User: The target is an F5/8 type C domain-containing protein from Bugula neritina, and the binder is a 94-residue minibinder.

Target sequence: MDEQRAVLLLMLLSLSAASPSPSNLALNKATSSSGQHNKSSSPSVVVDGDQSYSFTNPSSGRFCTQCFLSTLSDNPWWRVDLGGQFFITNISIYTGAASYTIGPFEILSKETSGNLNLTDDYSQWNVIQNVSTLVSTYEYPLPTAVYAQHVAVMEKENPLNPENQQSLVLTEVEVYGFGE

Starting binder: ETEEERRRRRLKAYWKQIKKILAQFKKLYEKEGKNPPFRKLWEKVQKVAKAAQEGNFDALFYLEGVDLSAFSEEVRELVREFRKLVLYYALAAQ

How does this design sit?

Expert: Mainly through two helices, against a site made mostly of loops. Binder helix 1 lies along target residues 162 to 165. On helix 4, Lys84 forms a salt bridge with target Glu155, while Leu87, Tyr88 and Leu91 cover a patch including target Phe63, Leu69, Tyr100 and Ser167. All structures and outcomes here are computed predictions, untested by experiment.

User: After Arg80→Lys, does the binder attach better?

Expert: No, it is predicted to attach about as before. Both long, positive side chains rest on target Thr101, so they seem interchangeable here. The starting design remains the parent, the best so far on which replacements are made.

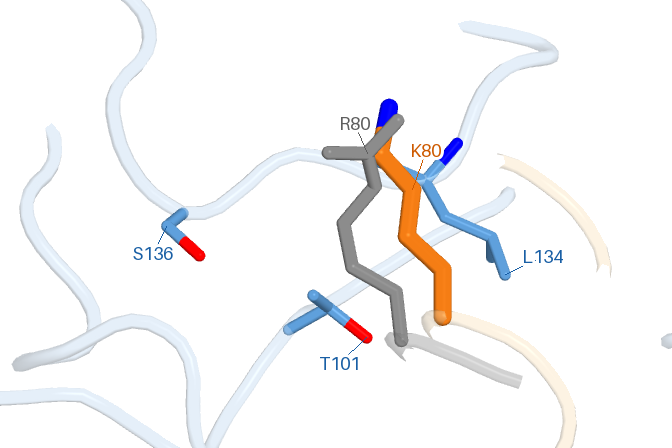
Arg80→Lys near target Thr101 and Leu134, with the old side chain gray, the new one orange and target residues blue. The close-ups each come from a single predicted structure, whose polar contacts are dashed; some don't hold up in repeat predictions, and the text doesn't count them.

User: Does Gln17→Ser strengthen, weaken or preserve binding?

Expert: It strengthens it, by this estimate. Glutamine lies against target Pro162, whereas serine hydrogen-bonds to target Asn161 and Asn164. Binder Tyr14 leaves Pro162 for target Leu72, Asn164 and Gln165, and binder Arg9 loses its salt bridge to target Glu163. A small hydroxyl side chain probably lets helix 1 settle better against this polar loop. This design becomes the parent.

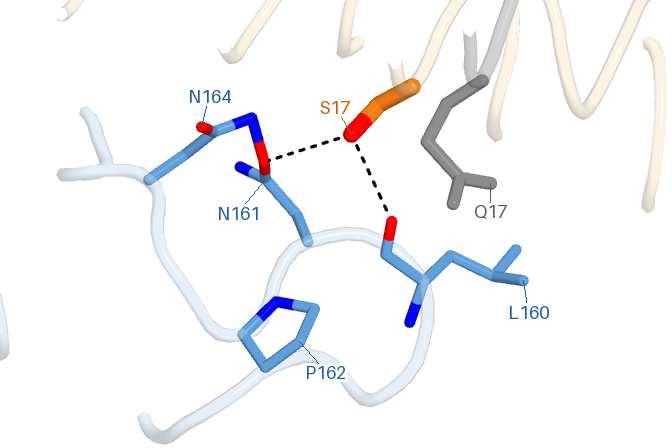
Gln17→Ser with target Asn161, Pro162 and Asn164.

User: Does Lys84→Pro + Gln94→Trp damage the interface?

Expert: Yes, predicted binding suffers, and the binder shifts position. Proline gives up lysine's salt bridge to target Glu155 and hydrogen bond to the target's Gly103 backbone, and may distort the helix. Tryptophan finds no lasting contact where glutamine met target His37, Lys39 and Phe63. Either could be responsible.

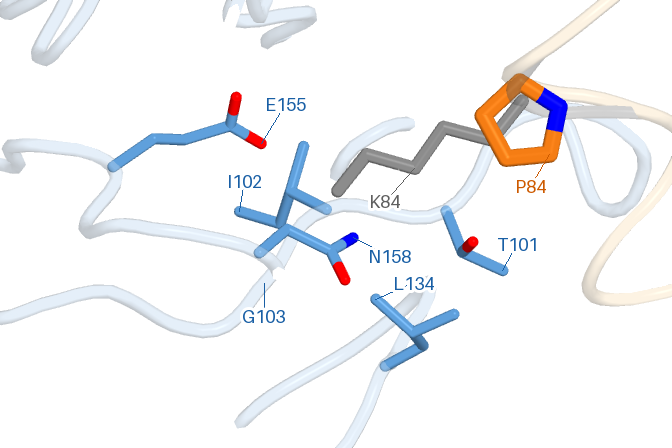
Lys84→Pro with target Thr101, Gly103 and Glu155.

User: Gain, loss or no change from Ser17→Ala + Glu64→Asp + Leu87→Phe?

Expert: A large predicted loss. Alanine cannot make serine's hydrogen bonds, and helix 1 returns to its earlier contacts around target Pro162. Aspartate keeps a hydrogen bond to target Ser99, and phenylalanine adds target Leu69 to leucine's contacts. The missing hydroxyl is a plausible cause, though it is not isolated.

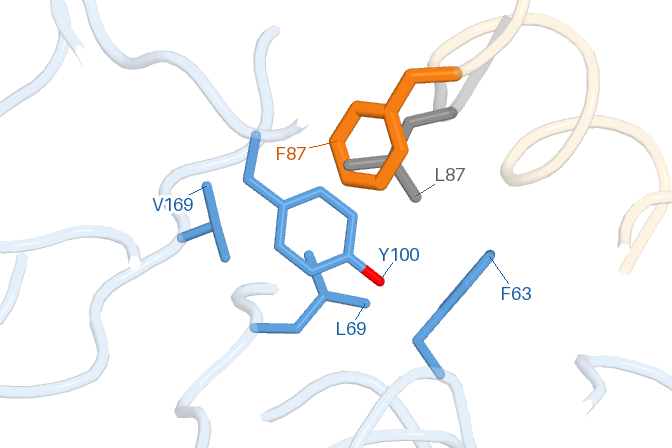
Leu87→Phe with target Phe63, Leu69, Tyr100 and Val169.

User: Does Tyr14→Leu do anything to binding?

Expert: Yes, it weakens it in the prediction. Tyrosine lies against target Leu72, Asn164 and Gln165 and hydrogen-bonds to the Gln165 backbone. Leucine only grazes target Asn161, and binder Ser17 loses its bond to that residue. The position seems to need tyrosine's reach and polar tip.

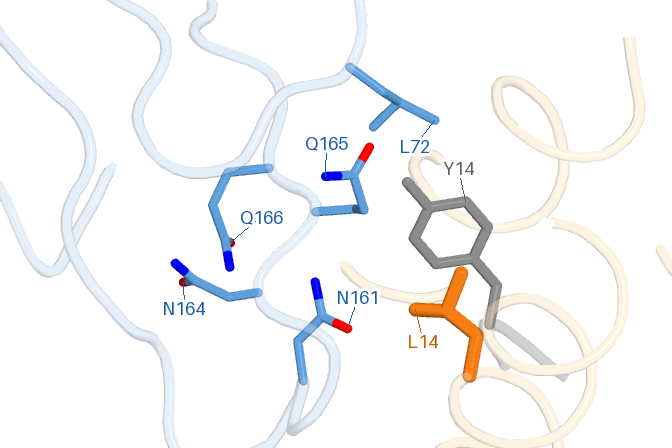
Tyr14→Leu with target Leu72, Asn161, Asn164 and Gln165.

User: Does Leu87→Ala + Leu91→Arg reduce affinity?

Expert: Yes, predicted affinity falls sharply, and no reliable binding arrangement emerges. The two leucines cover target Phe63, Tyr100 and His37. Shrinking one and charging the other probably spoils a water-excluding patch.

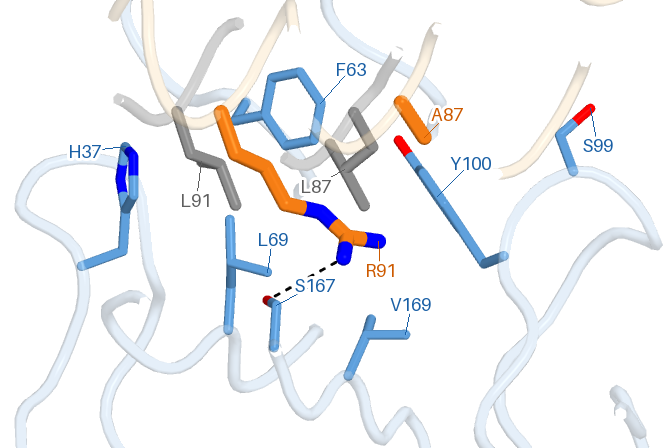
Leu87→Ala + Leu91→Arg with target His37, Phe63 and Tyr100.

User: Does the binder attach better after Glu81→Leu + Lys84→His?

Expert: No, it is predicted to attach far less well. Leucine lies on target Leu134 and Leu160 but loses glutamate's hydrogen bond to target Asn158. Histidine bonds to target Thr101 instead of Gly103 and forms no salt bridge with target Glu155. The added packing apparently cannot repay these polar links.

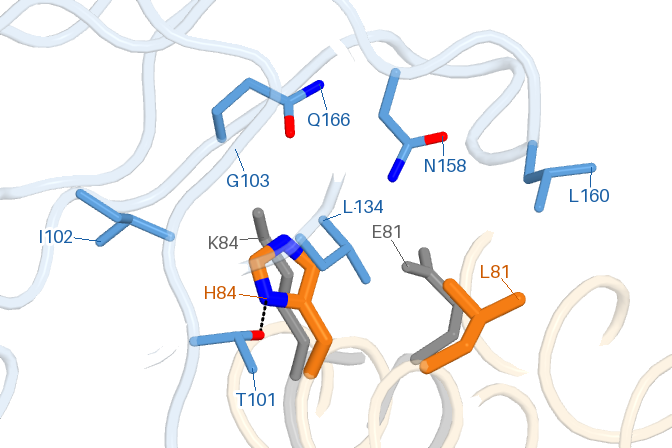
Glu81→Leu + Lys84→His with target Thr101, Gly103, Leu134 and Asn158.

User: What is your estimate for Arg10→His + Tyr14→Lys + Leu91→Trp?

Expert: Binding weakens greatly, by this estimate, and the binder has no dependable placement. The replacements remove both side chains that hydrogen-bond to target Gln165 and put a bulky ring where leucine meets target His37 and Phe63. Their effects cannot be separated.

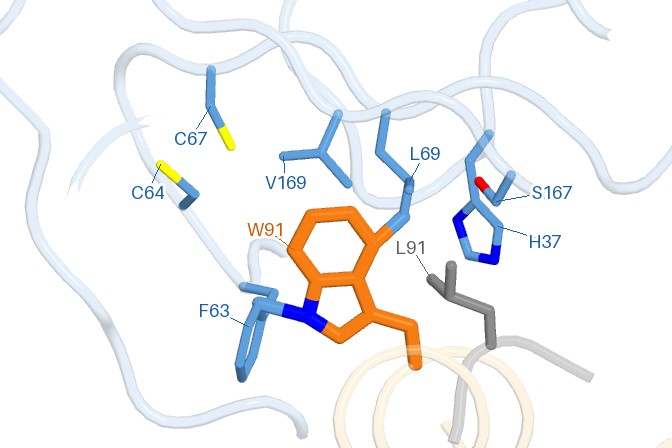
Leu91→Trp with target His37, Phe63 and Leu69.

User: Does Arg10→Met + Tyr88→Phe + Leu91→Tyr harm the interface?

Expert: Yes, predicted binding suffers badly, again without a trustworthy arrangement. Methionine lacks the group that bonds arginine to target Gln165, and phenylalanine lacks the hydroxyl of Tyr88, which bonds to the target's Ser167 backbone. Tyrosine at 91 may also crowd the space beside target Phe63.

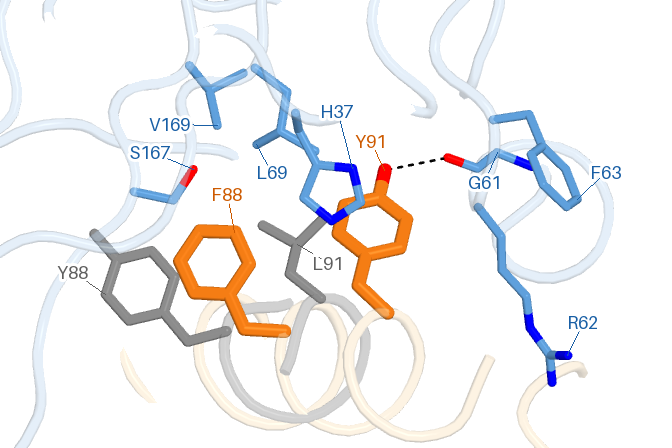
Tyr88→Phe + Leu91→Tyr with target His37, Phe63 and Ser167.

User: Gain, loss or no change from Tyr88→Lys?

Expert: A large predicted loss, with no convincing placement from this replacement alone. Tyrosine fits against target Leu72, Gln166 and Ser167. A flexible, charged lysine probably fills that space poorly and is costly to bury.

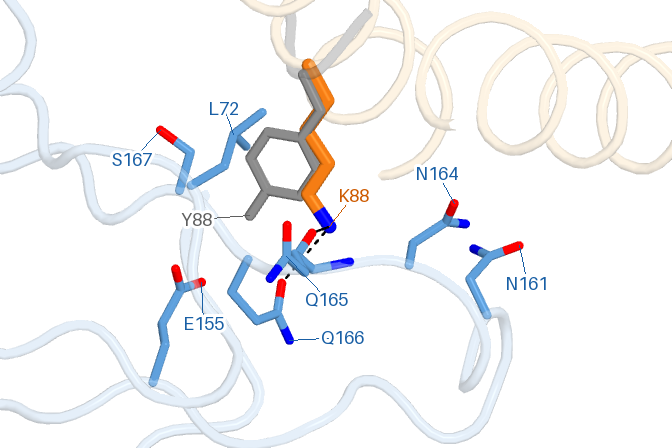
Tyr88→Lys with target Leu72, Gln166 and Ser167.

User: Does Glu64→Leu + Glu81→Ser + Ala92→Arg affect binding at all?

Expert: Yes, it greatly weakens predicted binding. Leucine adds contact with target Phe55, and arginine reaches target Leu72 and Gln165, but serine loses the bond to target Asn158. Binder Tyr14 also loses its packing on Leu72 and Gln165, so arginine may be competing for its partners.

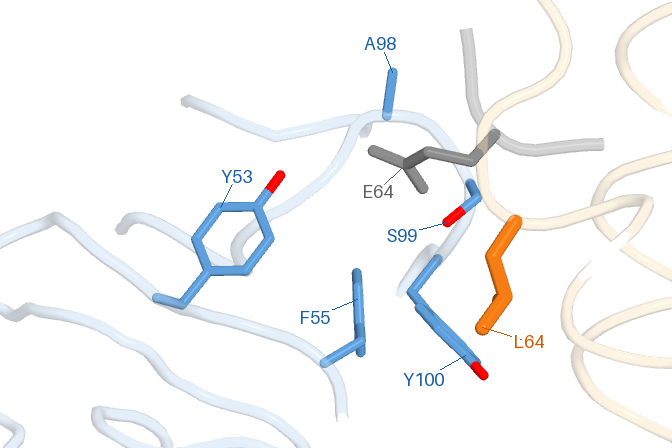
Glu64→Leu with target Phe55 and Ser99.

User: Does Phe61→Glu + Gln94→Asn lower affinity?

Expert: No, predicted affinity rises. Glutamate abandons phenylalanine's contacts with target Phe55 and Thr56, while binder Leu60 picks up Phe55. Asparagine keeps target Lys39 and Phe63 but lets go of His37. The contacts do not clearly explain the gain. Both replacements pass into the new parent.

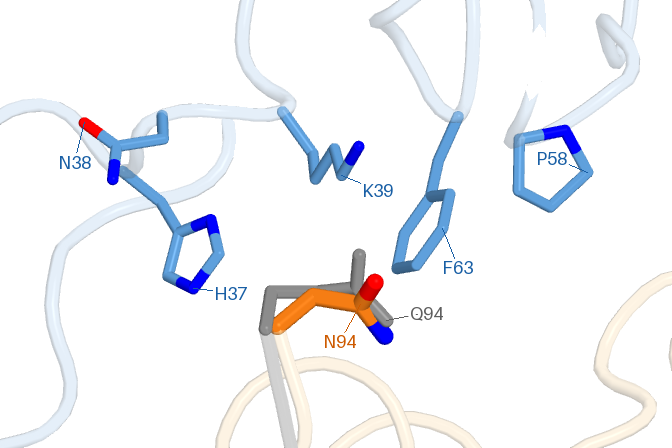
Gln94→Asn with target His37, Lys39 and Phe63.

User: Is attachment better after Glu81→Ile + Leu91→Phe?

Expert: No, the predicted attachment is much poorer. Isoleucine stays on target Leu160 but cannot hydrogen-bond to target Asn158. Phenylalanine reaches target Leu69 and Ser167, while binder Arg10, Tyr14 and Tyr88 all lose their packing on target Leu72. The larger ring may wedge them away, though the lost bond could matter too.

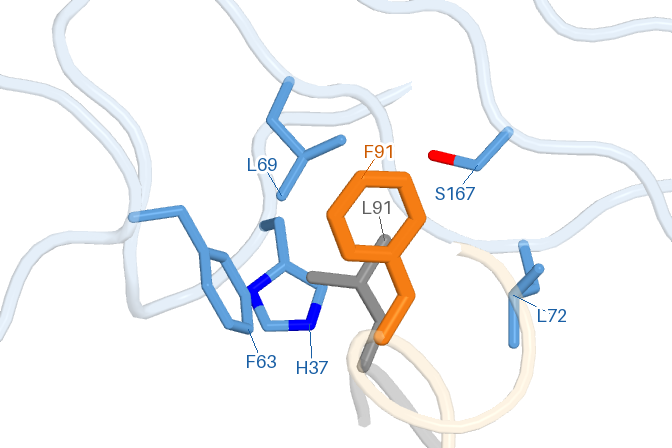
Leu91→Phe with target His37, Phe63, Leu69 and Leu72.

User: Does Leu87→Phe + Tyr88→Leu + Ala90→Asp strengthen, weaken or preserve binding?

Expert: It strengthens it, by this estimate. Phenylalanine keeps target Tyr100 and trades Phe63 for Leu69 and Val169. Leucine still rests on target Gln166 and Ser167 without tyrosine's hydrogen bond, and aspartate leaves target Phe63 to brush Pro58 and Ser59. Binder Lys20 gains a bond to the target's Leu160 backbone, and binder Lys84 one to target Gln166.

Enlarging one hydrophobic residue while shrinking its neighbor may improve the fit, though no replacement earns the credit alone. Phe87 also appeared in the weaker design with Ala17, so its surroundings seem to matter. All three enter the new parent.

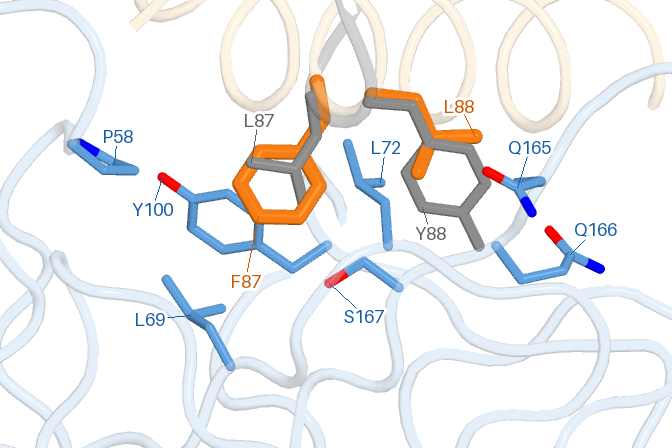
Leu87→Phe + Tyr88→Leu with target Leu69, Tyr100, Gln166 and Ser167.

User: Is Glu64→Gln + Glu81→His damaging to the interface?

Expert: Yes, binding is expected to suffer. Glutamine settles against target Ala97, and histidine keeps the bond to target Asn158 while adding contact with Leu160. Binder Lys20, however, loses its bond to that leucine's backbone. This loss or the removal of two negative charges may contribute, but the contacts leave the cause unclear.

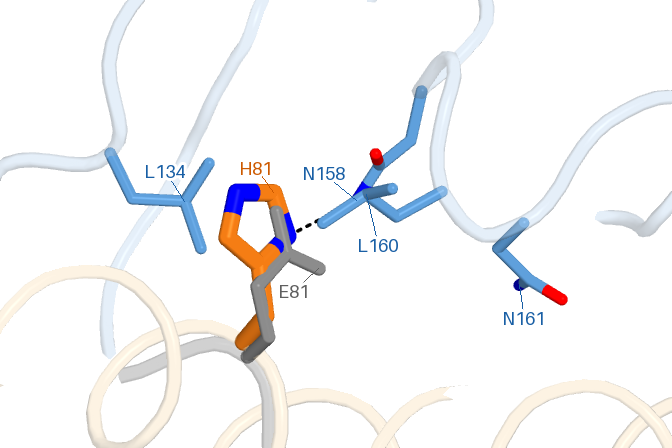
Glu81→His with target Leu134, Asn158 and Leu160.

User: Gain, loss or no change from Arg10→Val?

Expert: A large predicted loss. Arginine lies on target Leu72 and hydrogen-bonds to its backbone and to target Gln165. Short, nonpolar valine hardly reaches Gln165. Binder Tyr14 and Lys20 lose contacts too, suggesting that arginine anchors helix 1.

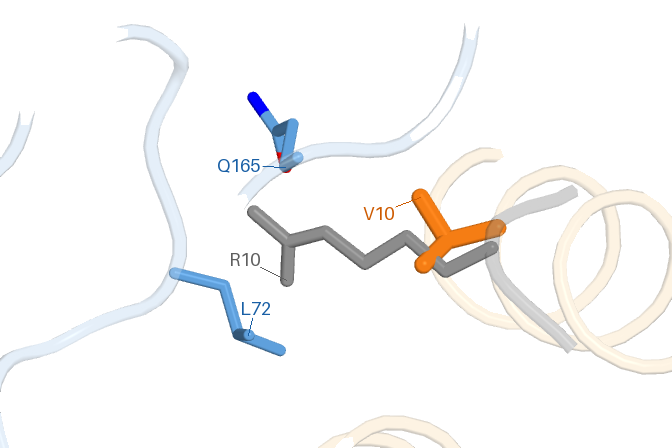
Arg10→Val with target Leu72 and Gln165.

User: Does Lys44→Arg + Glu77→Gln do anything to binding?

Expert: Not really, it is predicted to be neutral. Neither side chain at 44 keeps contact with the target, and glutamine at 77 only skims target Leu134. Both seem peripheral, and the parent stays.

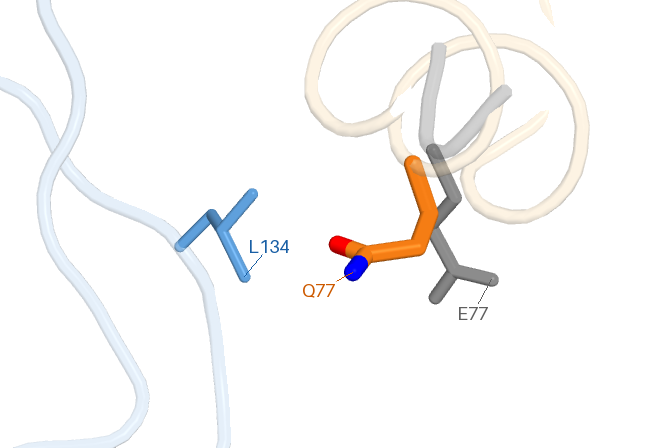
Glu77→Gln with target Leu134.

User: Which design is best overall, and what does this target want?

Expert: The best carries Gln17→Ser + Phe61→Glu + Leu87→Phe + Tyr88→Leu + Ala90→Asp + Gln94→Asn. It is predicted to bind far better than the start, with a confidently modelled interface.

Final binder: ETEEERRRRRLKAYWKSIKKILAQFKKLYEKEGKNPPFRKLWEKVQKVAKAAQEGNFDALEYLEGVDLSAFSEEVRELVREFRKLVFLYDLAAN

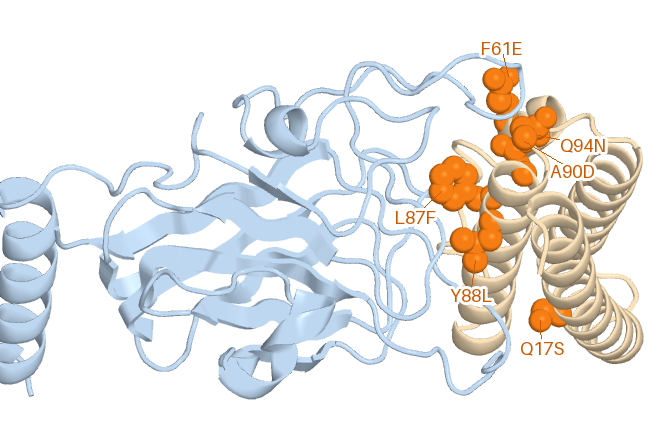
The whole final complex, with the target pale blue, the binder pale orange and side chains that differ from the start as orange spheres.

On helix 1, the predictions favor hydrogen-bonding side chains of the right length: long Arg10 and aromatic Tyr14 reaching target Gln165, and small Ser17 beside target Asn161 and Asn164. Single replacements support each, and binder Lys20 adds bonds to the same loop.

On helix 4, they favor a fitted hydrophobic group: Phe87 against target Leu69, Tyr100 and Val169, Leu88 against target Gln166 and Ser167, and Leu91 against target His37. Beside it, they favor positive Lys84 for target Glu155 and polar Glu81 for target Asn158. Every design changing binder position 81, 84 or 91 fares worse, although always with other replacements present.

The predictions argue against short nonpolar side chains at binder positions 10 and 14, lysine at 88 and, less certainly, rings or charge at 91. They also discourage trading polar anchors for extra packing, since several designs add contacts and still lose predicted affinity.